Interface mutations in a minibinder designed against a Clostridiales Smr domain-containing protein

The target was an Smr domain-containing protein from a Clostridiales bacterium, and the binder was a helical miniprotein of 86 residues.

Target sequence: MRVVNIKKDNPNADYALFLIDEEIRYSKATGNRVILIIHGYGSHGQGGVIKNEVKKYLTKLKKANVIEDYVFGENWGNLNPTKNLIESIDPETILSQNLSQINSGVSVILI

Starting binder sequence: QEEEDEDEELDEEDVRELRRMNGFFSFIARRHGLDAEVASAAIERIRRTGSRRQFRRMLAAFERLRNAPNGERERVYREIMEELAA

Computed backbone of the complex, before any changes:
Amino acid sequence: MRVVNIKKDNPNADYALFLIDEEIRYSKATGNRVILIIHGYGSHGQGGVIKNEVKKYLTKLKKANVIEDYVFGENWGNLNPTKNLIESIDPETILSQNLSQINSGVSVILI
Amino acid sequence: QEEEDEDEELDEEDVRELRRMNGFFSFIARRHGLDAEVASAAIERIRRTGSRRQFRRMLAAFERLRNAPNGERERVYREIMEELAA
Repeated sequence: MRVVNIKKDNPNADYALFLIDEEIRYSKATGNRVILIIHGYGSHGQGGVIKNEVKKYLTKLKKANVIEDYVFGENWGNLNPTKNLIESIDPETILSQNLSQINSGVSVILI
Repeated sequence: QEEEDEDEELDEEDVRELRRMNGFFSFIARRHGLDAEVASAAIERIRRTGSRRQFRRMLAAFERLRNAPNGERERVYREIMEELAA
């Protein structure tokens, strides 16, 4: 599992998406199958600009077959079969504190 | 004195940073339908010459674009390309 923190600097949404794009390219080249994105959800609410742009981008990437699948952190629950698949592929996700509970500030990519 | 008159060659970290900066400029160009050649040529020139001054200028341009507000990224990109072409 690789981790990309896109909220830690003062990034605009384009730079955040660029970081995700670079990580996808690196993961494909190195055989890494799972990417954890830390994007946050805004200081006072559930929908930051960066989070919304990430959600749209991941949807597009799956539709274009650039990634196999994704799970938004608010949907990281035991009833989600994609979560179960991701955990079987990369067991490090089970030990991650960012994924120990439902967390709307993160997203998970399956390459 | 002689050591300061020679530009220190860019190390592997600097080359990685140039590649990252070029990647981001190219990403912005693709997303907004803008020209990517000015930035690419400038970065290649820095890679070939090893110019620390031009490297620092490029890094400043990169940071300016990275920190640009959502509504201003296309304008800031164009301004940077004009500066690089001058």

The site comprised the target loop from D9 to N12, the following helix through E22, and a neighboring helical surface bearing V49, E53 and Y57. Binder helix 2 lay against the target's D14, Y15 and F18, while helix 4, the next loop and helix 5 gathered around its N12. All structures and binding effects here are model predictions, and experiments might show otherwise. Each variant was compared with the baseline, the best design up to that point. All mutations were in the binder.

Variant 1, R31Q with F62H, was predicted to be strongly deleterious. Binder R31, in helix 2, had formed a salt bridge with target D14, and F62, in helix 4, had packed against target Y15. The variant could not be placed reliably, perhaps because glutamine lacks the charge and histidine offers less nonpolar surface.

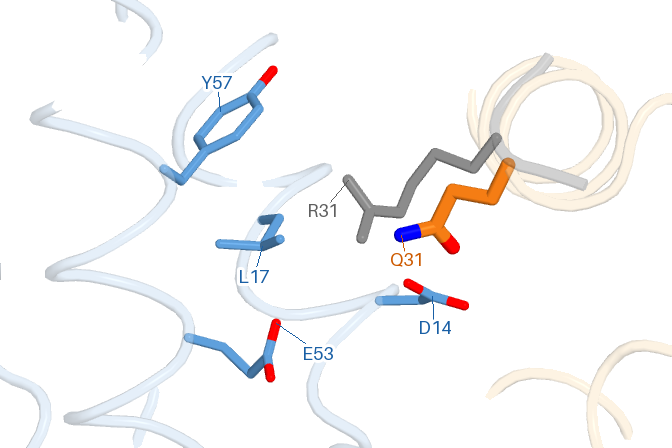
R31Q overlaid on the baseline pose near target D14, L17 and E53, with the old side chain gray, the new one orange and target residues blue. Only one of the repeated predictions is pictured each time, with dashes for its possible hydrogen bonds; only those that persist from model to model count as bonds in the text.

In variant 2, F24Y and R66M were predicted to be neutral. Binder Y24, in helix 2, still met target Y15 and F18 but no longer D14. M66, in helix 4, kept the backbone hydrogen bond to target N12 and the packing on Y15, and also reached P11. This may have offset losses elsewhere, including hydrogen bonds from binder H32 and L65. The baseline was retained.

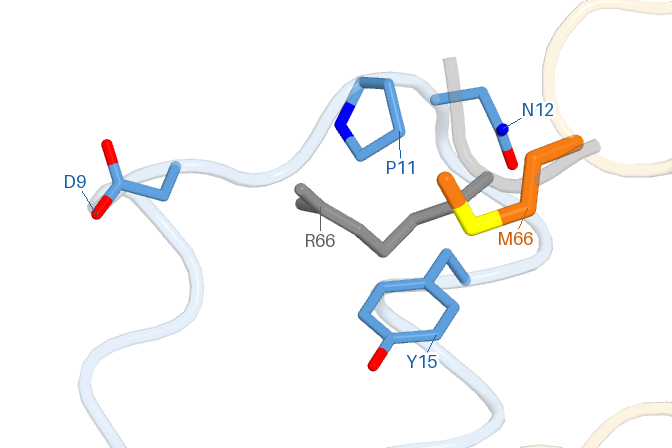
R66M beside target P11, N12 and Y15.

Variant 3 carried F27S and I28P in helix 2, with a strongly negative predicted effect. Binder F27 had covered target D14, L17, F18 and D21, and I28 had rested on D14. No dependable binding mode emerged. Serine is too small to cover that patch, and proline may have distorted the helix.

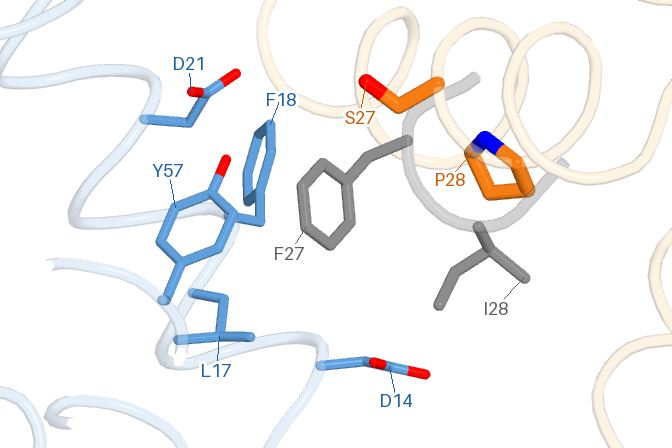
F27S and I28P overlaid on the baseline pose near target D14, L17 and F18.

F24R and I28H, in variant 4, were predicted to be highly deleterious. Both replaced nonpolar side chains that had packed on the target, F24 against D14, Y15 and F18, and I28 against D14. The pose became uncertain, suggesting that polar groups fitted poorly here despite the nearby negative charge.

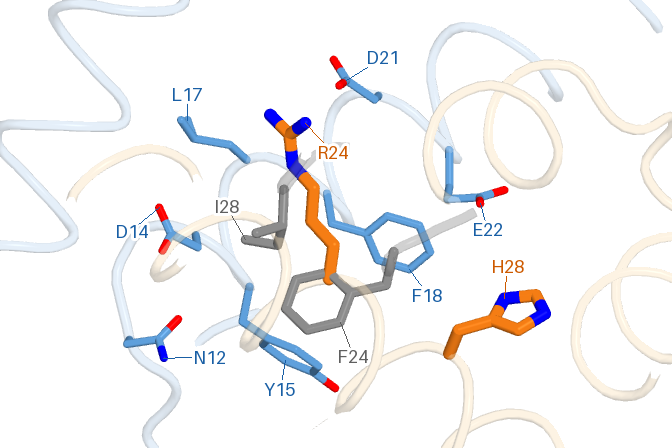
F24R and I28H with target D14, Y15 and F18.

For variant 5, R20Y with F24I, the predicted effect was strongly negative. Binder R20, in helix 2, had hydrogen-bonded to target Y15 and leaned on F18. The new contacts could not be assigned, but tyrosine lacks arginine's flexible reach, and isoleucine lacks the flat ring that F24 had presented to the same target residues.

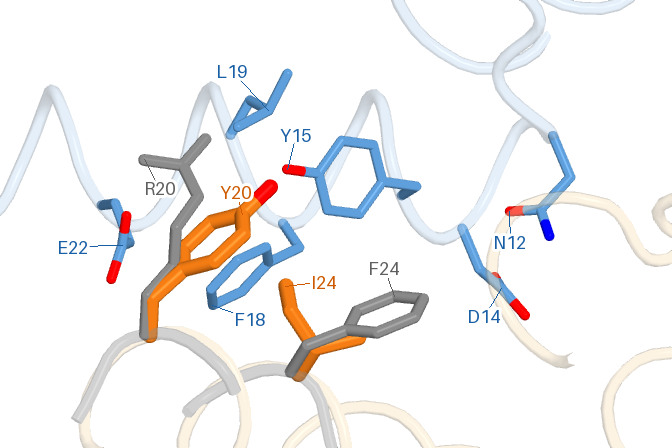
R20Y and F24I overlaid on the baseline pose near target Y15, F18 and E22.

Variant 6, A68S with R73H, was predicted to be neutral. The binder's loop residue 68 lost its backbone hydrogen bond to target N12 and only grazed it. In helix 5, H73 packed on target N12 and D14 as arginine had, but exchanged the D14 salt bridge for hydrogen bonds to both. The salt bridge thus appeared replaceable. The baseline was unchanged.

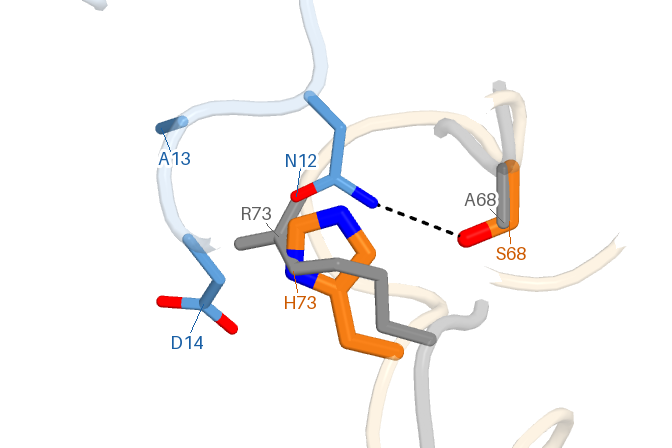
A68S and R73H around target N12, A13 and D14.

Variant 7 combined F24K and F62Y and was predicted to be strongly deleterious. Both binder phenylalanines had packed against target Y15, and the variant had no well-defined pose. Burying lysine's charge would be a plausible cause, although the hydroxyl added at position 62 could also have contributed.

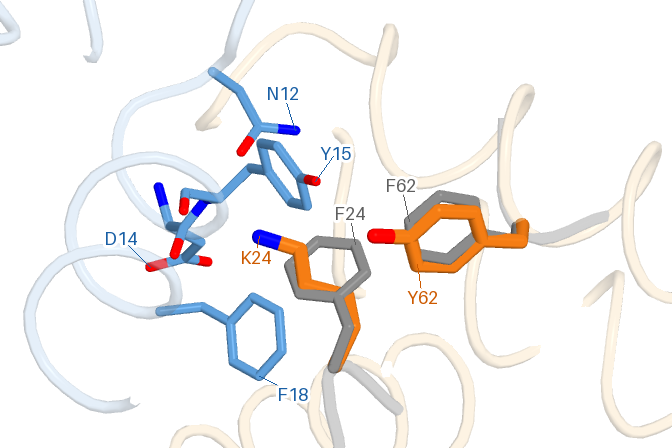
F24K and F62Y overlaid on the baseline pose near target Y15 and F18.

F27Y and H32Y gave variant 8 a strongly negative predicted effect. Binder H32, in helix 2, had hydrogen-bonded to target D14, and F27 had lain across L17 and F18. The binder's position became uncertain, possibly because the longer tyrosines did not fit these close contacts.

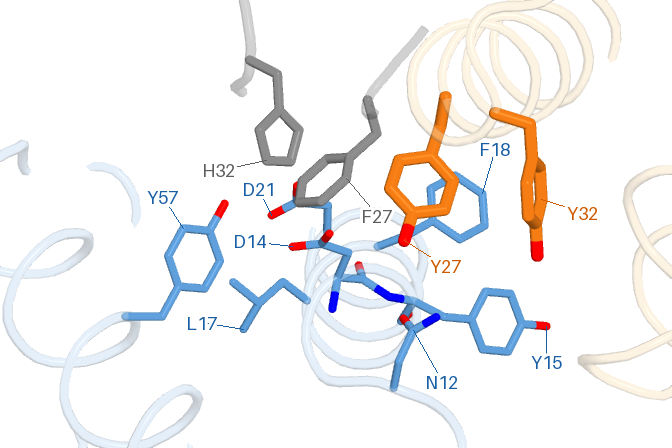
F27Y and H32Y with target D14, L17, F18 and D21.

Variant 9, F24L with H32K, was predicted to be deleterious. Leucine preserved the nonpolar character of the residue facing target Y15 and F18, and lysine could in principle pair with D14, yet no reliable complex resulted. Ring shape may have mattered at one or both positions.

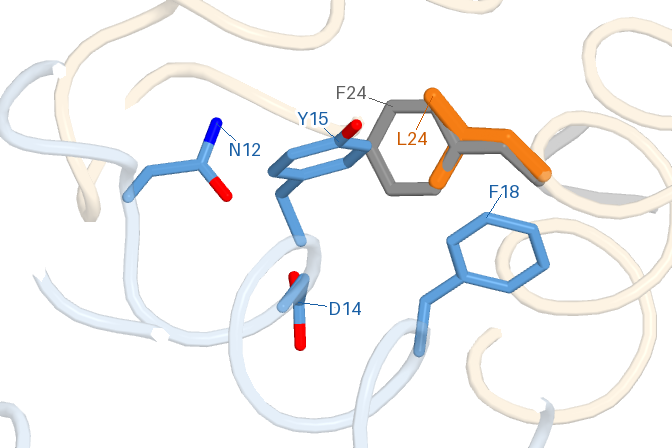
F24L beside target D14, Y15 and F18.

In variant 10, F24L and F27M were predicted to be highly deleterious. Both binder rings that had packed on target F18 became aliphatic chains, and the pose was unresolved. Hydrophobicity alone seemed insufficient for this surface.

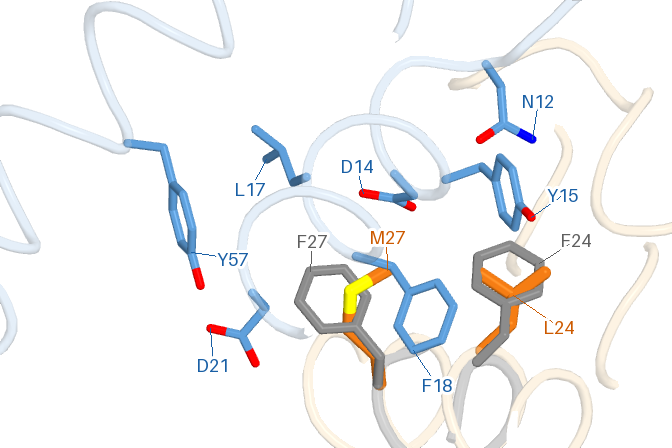
F24L and F27M overlaid on the baseline pose near target Y15, L17 and F18.

The predicted effect of variant 11, F27Y with R66L, was negative. The new contacts were uncertain. Binder residue 66 had bonded to target N12 through its backbone, which leucine could also supply, so the hydroxyl added near target L17, F18 and D21 was a possible cause, though it was not tested alone.

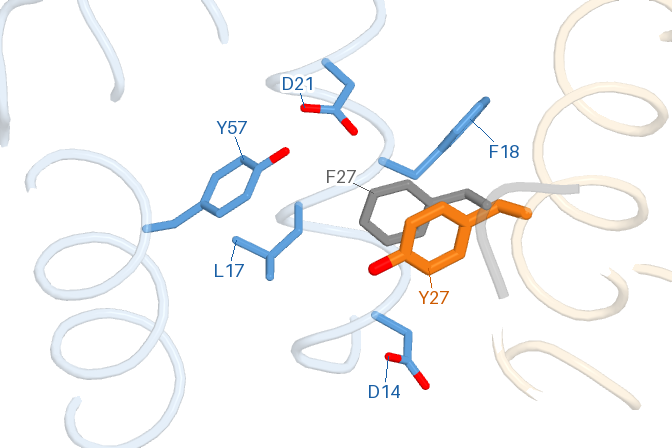
F27Y beside target L17, F18 and D21.

Variant 12 introduced F24N and I28N, which were predicted to be strongly deleterious. Short polar amides replaced the binder's packing against target D14, Y15 and F18, and no credible pose remained. Asparagine's low helix propensity may have compounded the loss of nonpolar surface.

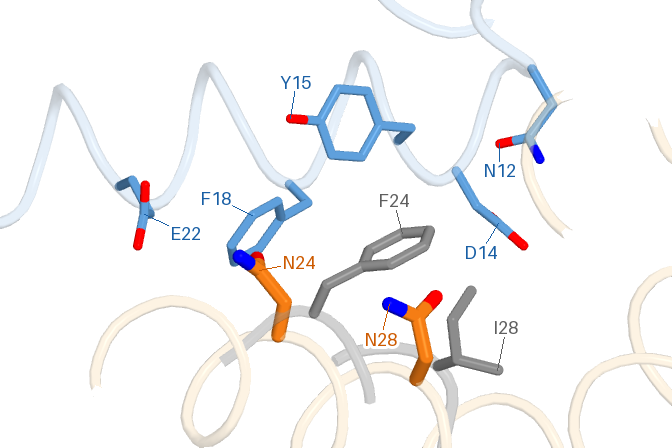
F24N and I28N overlaid on the baseline pose near target D14, Y15 and F18.

For F24R with R31Y, in variant 13, the predicted effect was strongly negative. The pair removed the ring facing target Y15 and F18 and the charge that binder R31 had offered to D14. The binder could not be positioned with confidence, and either loss might have been responsible.

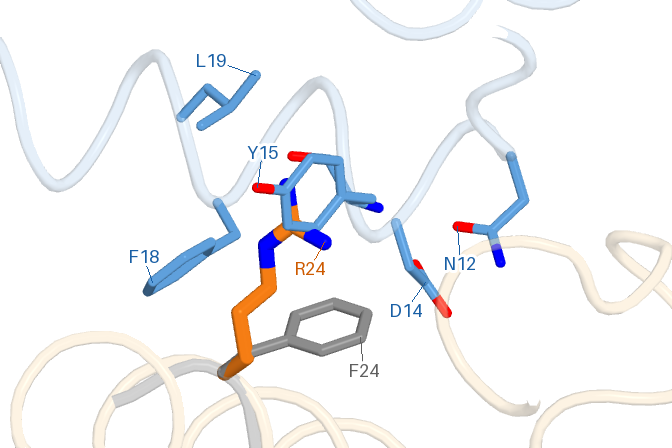
F24R overlaid on the baseline pose near target D14, Y15 and F18.

Variant 14, R66S with N67T in helix 4, was predicted to be strongly beneficial. Binder S66 kept the earlier contacts with target N12 and Y15 and added a hydrogen bond between its own backbone and that of N12. T67, like the asparagine before it, only brushed N12. Elsewhere, binder R20, H32 and N70 gained packing on target E22, D14 and N12, respectively, while F27 left D14. The smaller serine may have let the backbones settle together, although its effect was not separated from that of N67T. This variant became the baseline.

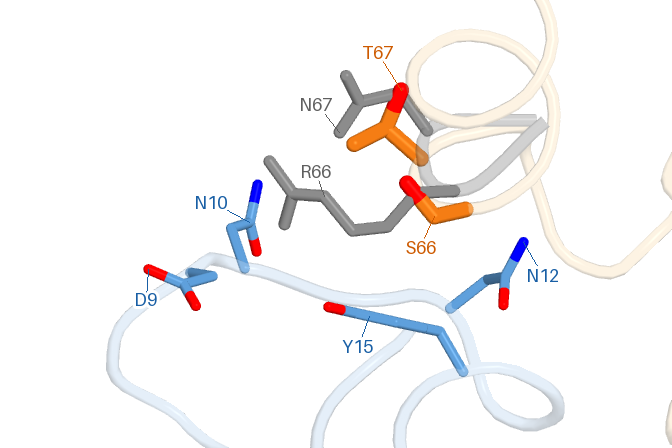
R66S and N67T with target N10, N12 and Y15.

Variant 15 applied F27Y and H32Y to this baseline and was predicted to be strongly deleterious. Binder H32 had both packed on and hydrogen-bonded to target D14, while F27 had met L17, F18 and D21. As in variant 8, the pose was unreliable, so the changes in helix 4 did not rescue this pair.

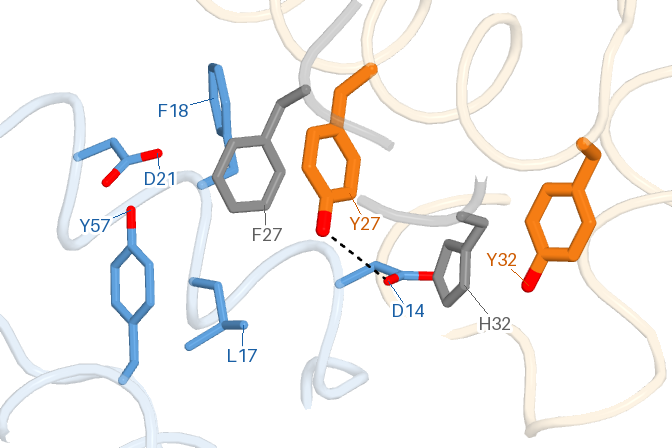
F27Y and H32Y beside target D14, L17, F18 and D21.

In variant 16, N70Q and R73V had a positive predicted effect. The binder's loop residue N70 had packed on target N12 and hydrogen-bonded to the A13 backbone. The longer Q70 kept that bond, packed on A13 instead, and added hydrogen bonds to target D14, including its backbone. V73 still touched N12 but gave up D14 and the salt bridge, and binder F24 also left D14. Glutamine may have compensated for arginine in satisfying the aspartate. Both mutations entered the baseline.

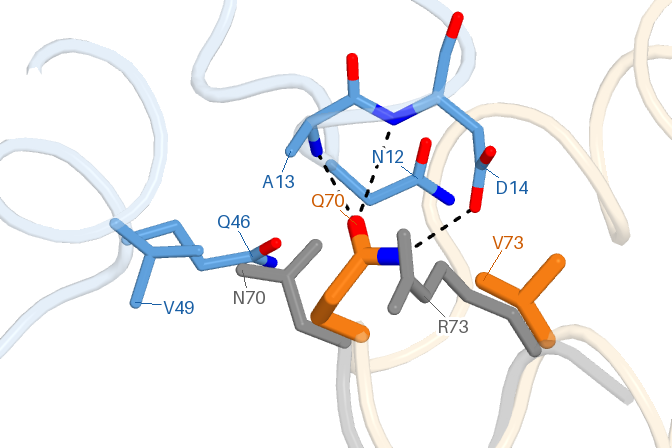
N70Q and R73V around target N12, A13 and D14.

I28L and T67I, in variant 17, were predicted to be beneficial. Binder L28 packed on target D14 as isoleucine had, and I67 extended a light contact with N12 along the target loop to D9. Binder F24 regained D14, while Q70 lost its bond to the D14 backbone. These small shifts did not clearly explain the gain. Both mutations were carried forward.

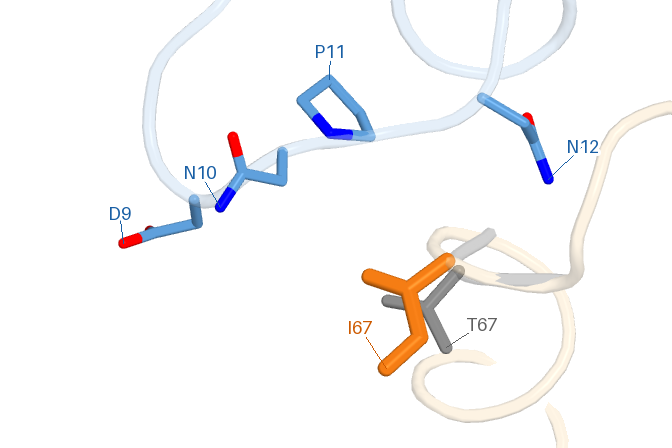
T67I along target D9, N10, P11 and N12.

Variant 18, F27V with L28K, had a strongly negative predicted effect. Binder F27 had by then spanned target L17, F18, D21 and Y57, and L28 had packed on D14. No trustworthy pose was obtained. Valine was probably too short for that patch, and lysine may have been a poor substitute for nonpolar packing.

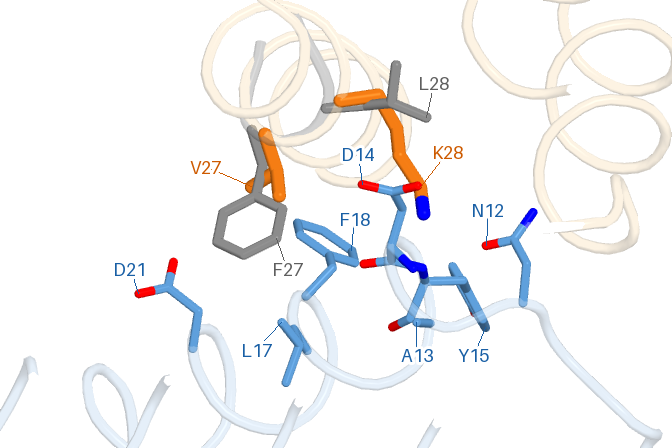
F27V and L28K overlaid on the baseline pose near target D14, L17 and F18.

The best design overall was variant 17, carrying I28L, R66S, N67I, N70Q and R73V. It was predicted to bind far better than the starting design, and its interface was modelled with confidence.

Final binder sequence: QEEEDEDEELDEEDVRELRRMNGFFSFLARRHGLDAEVASAAIERIRRTGSRRQFRRMLAAFERLSIAPQGEVERVYREIMEELAA

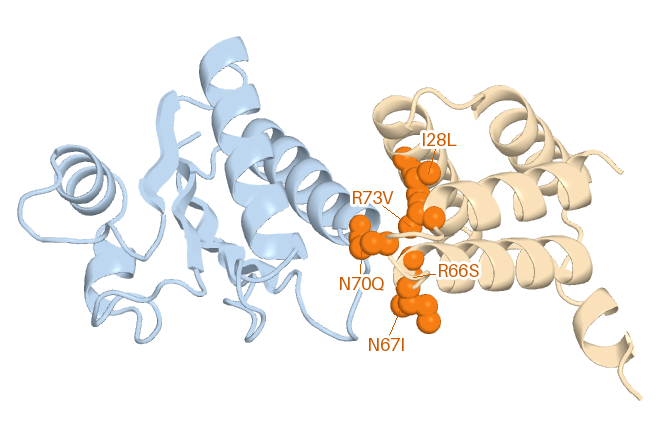
The final complex, with the target pale blue, the binder pale orange and side chains that differ from the start as orange spheres.

Because mutations came in pairs, preferences at single positions remain inferences. Against target Y15, L17 and F18, the predictions favored aromatic rings at binder positions 24, 27 and 62. Tyrosine was tolerated at 24, but every variant altering 27 or 62 fared worse. Around target D14 they favored nonpolar leucine at 28, histidine at 32 for hydrogen bonding, and arginine at 31, which in the final model formed salt bridges with both D14 and E53. Arginine at 20 likewise paired with target E22 and hydrogen-bonded to Y15.

At target N12, the predictions favored hydrogen bonds from the binder backbone at 65, 66 and 68, with a small serine at 66. Nearby positions allowed more freedom, accepting isoleucine at 67, valine at 73 and glutamine at 70, which finally packed on target A13 and V49. They disfavored non-aromatic residues at 24, polar residues or proline at 28, and replacement of R20, R31 or H32.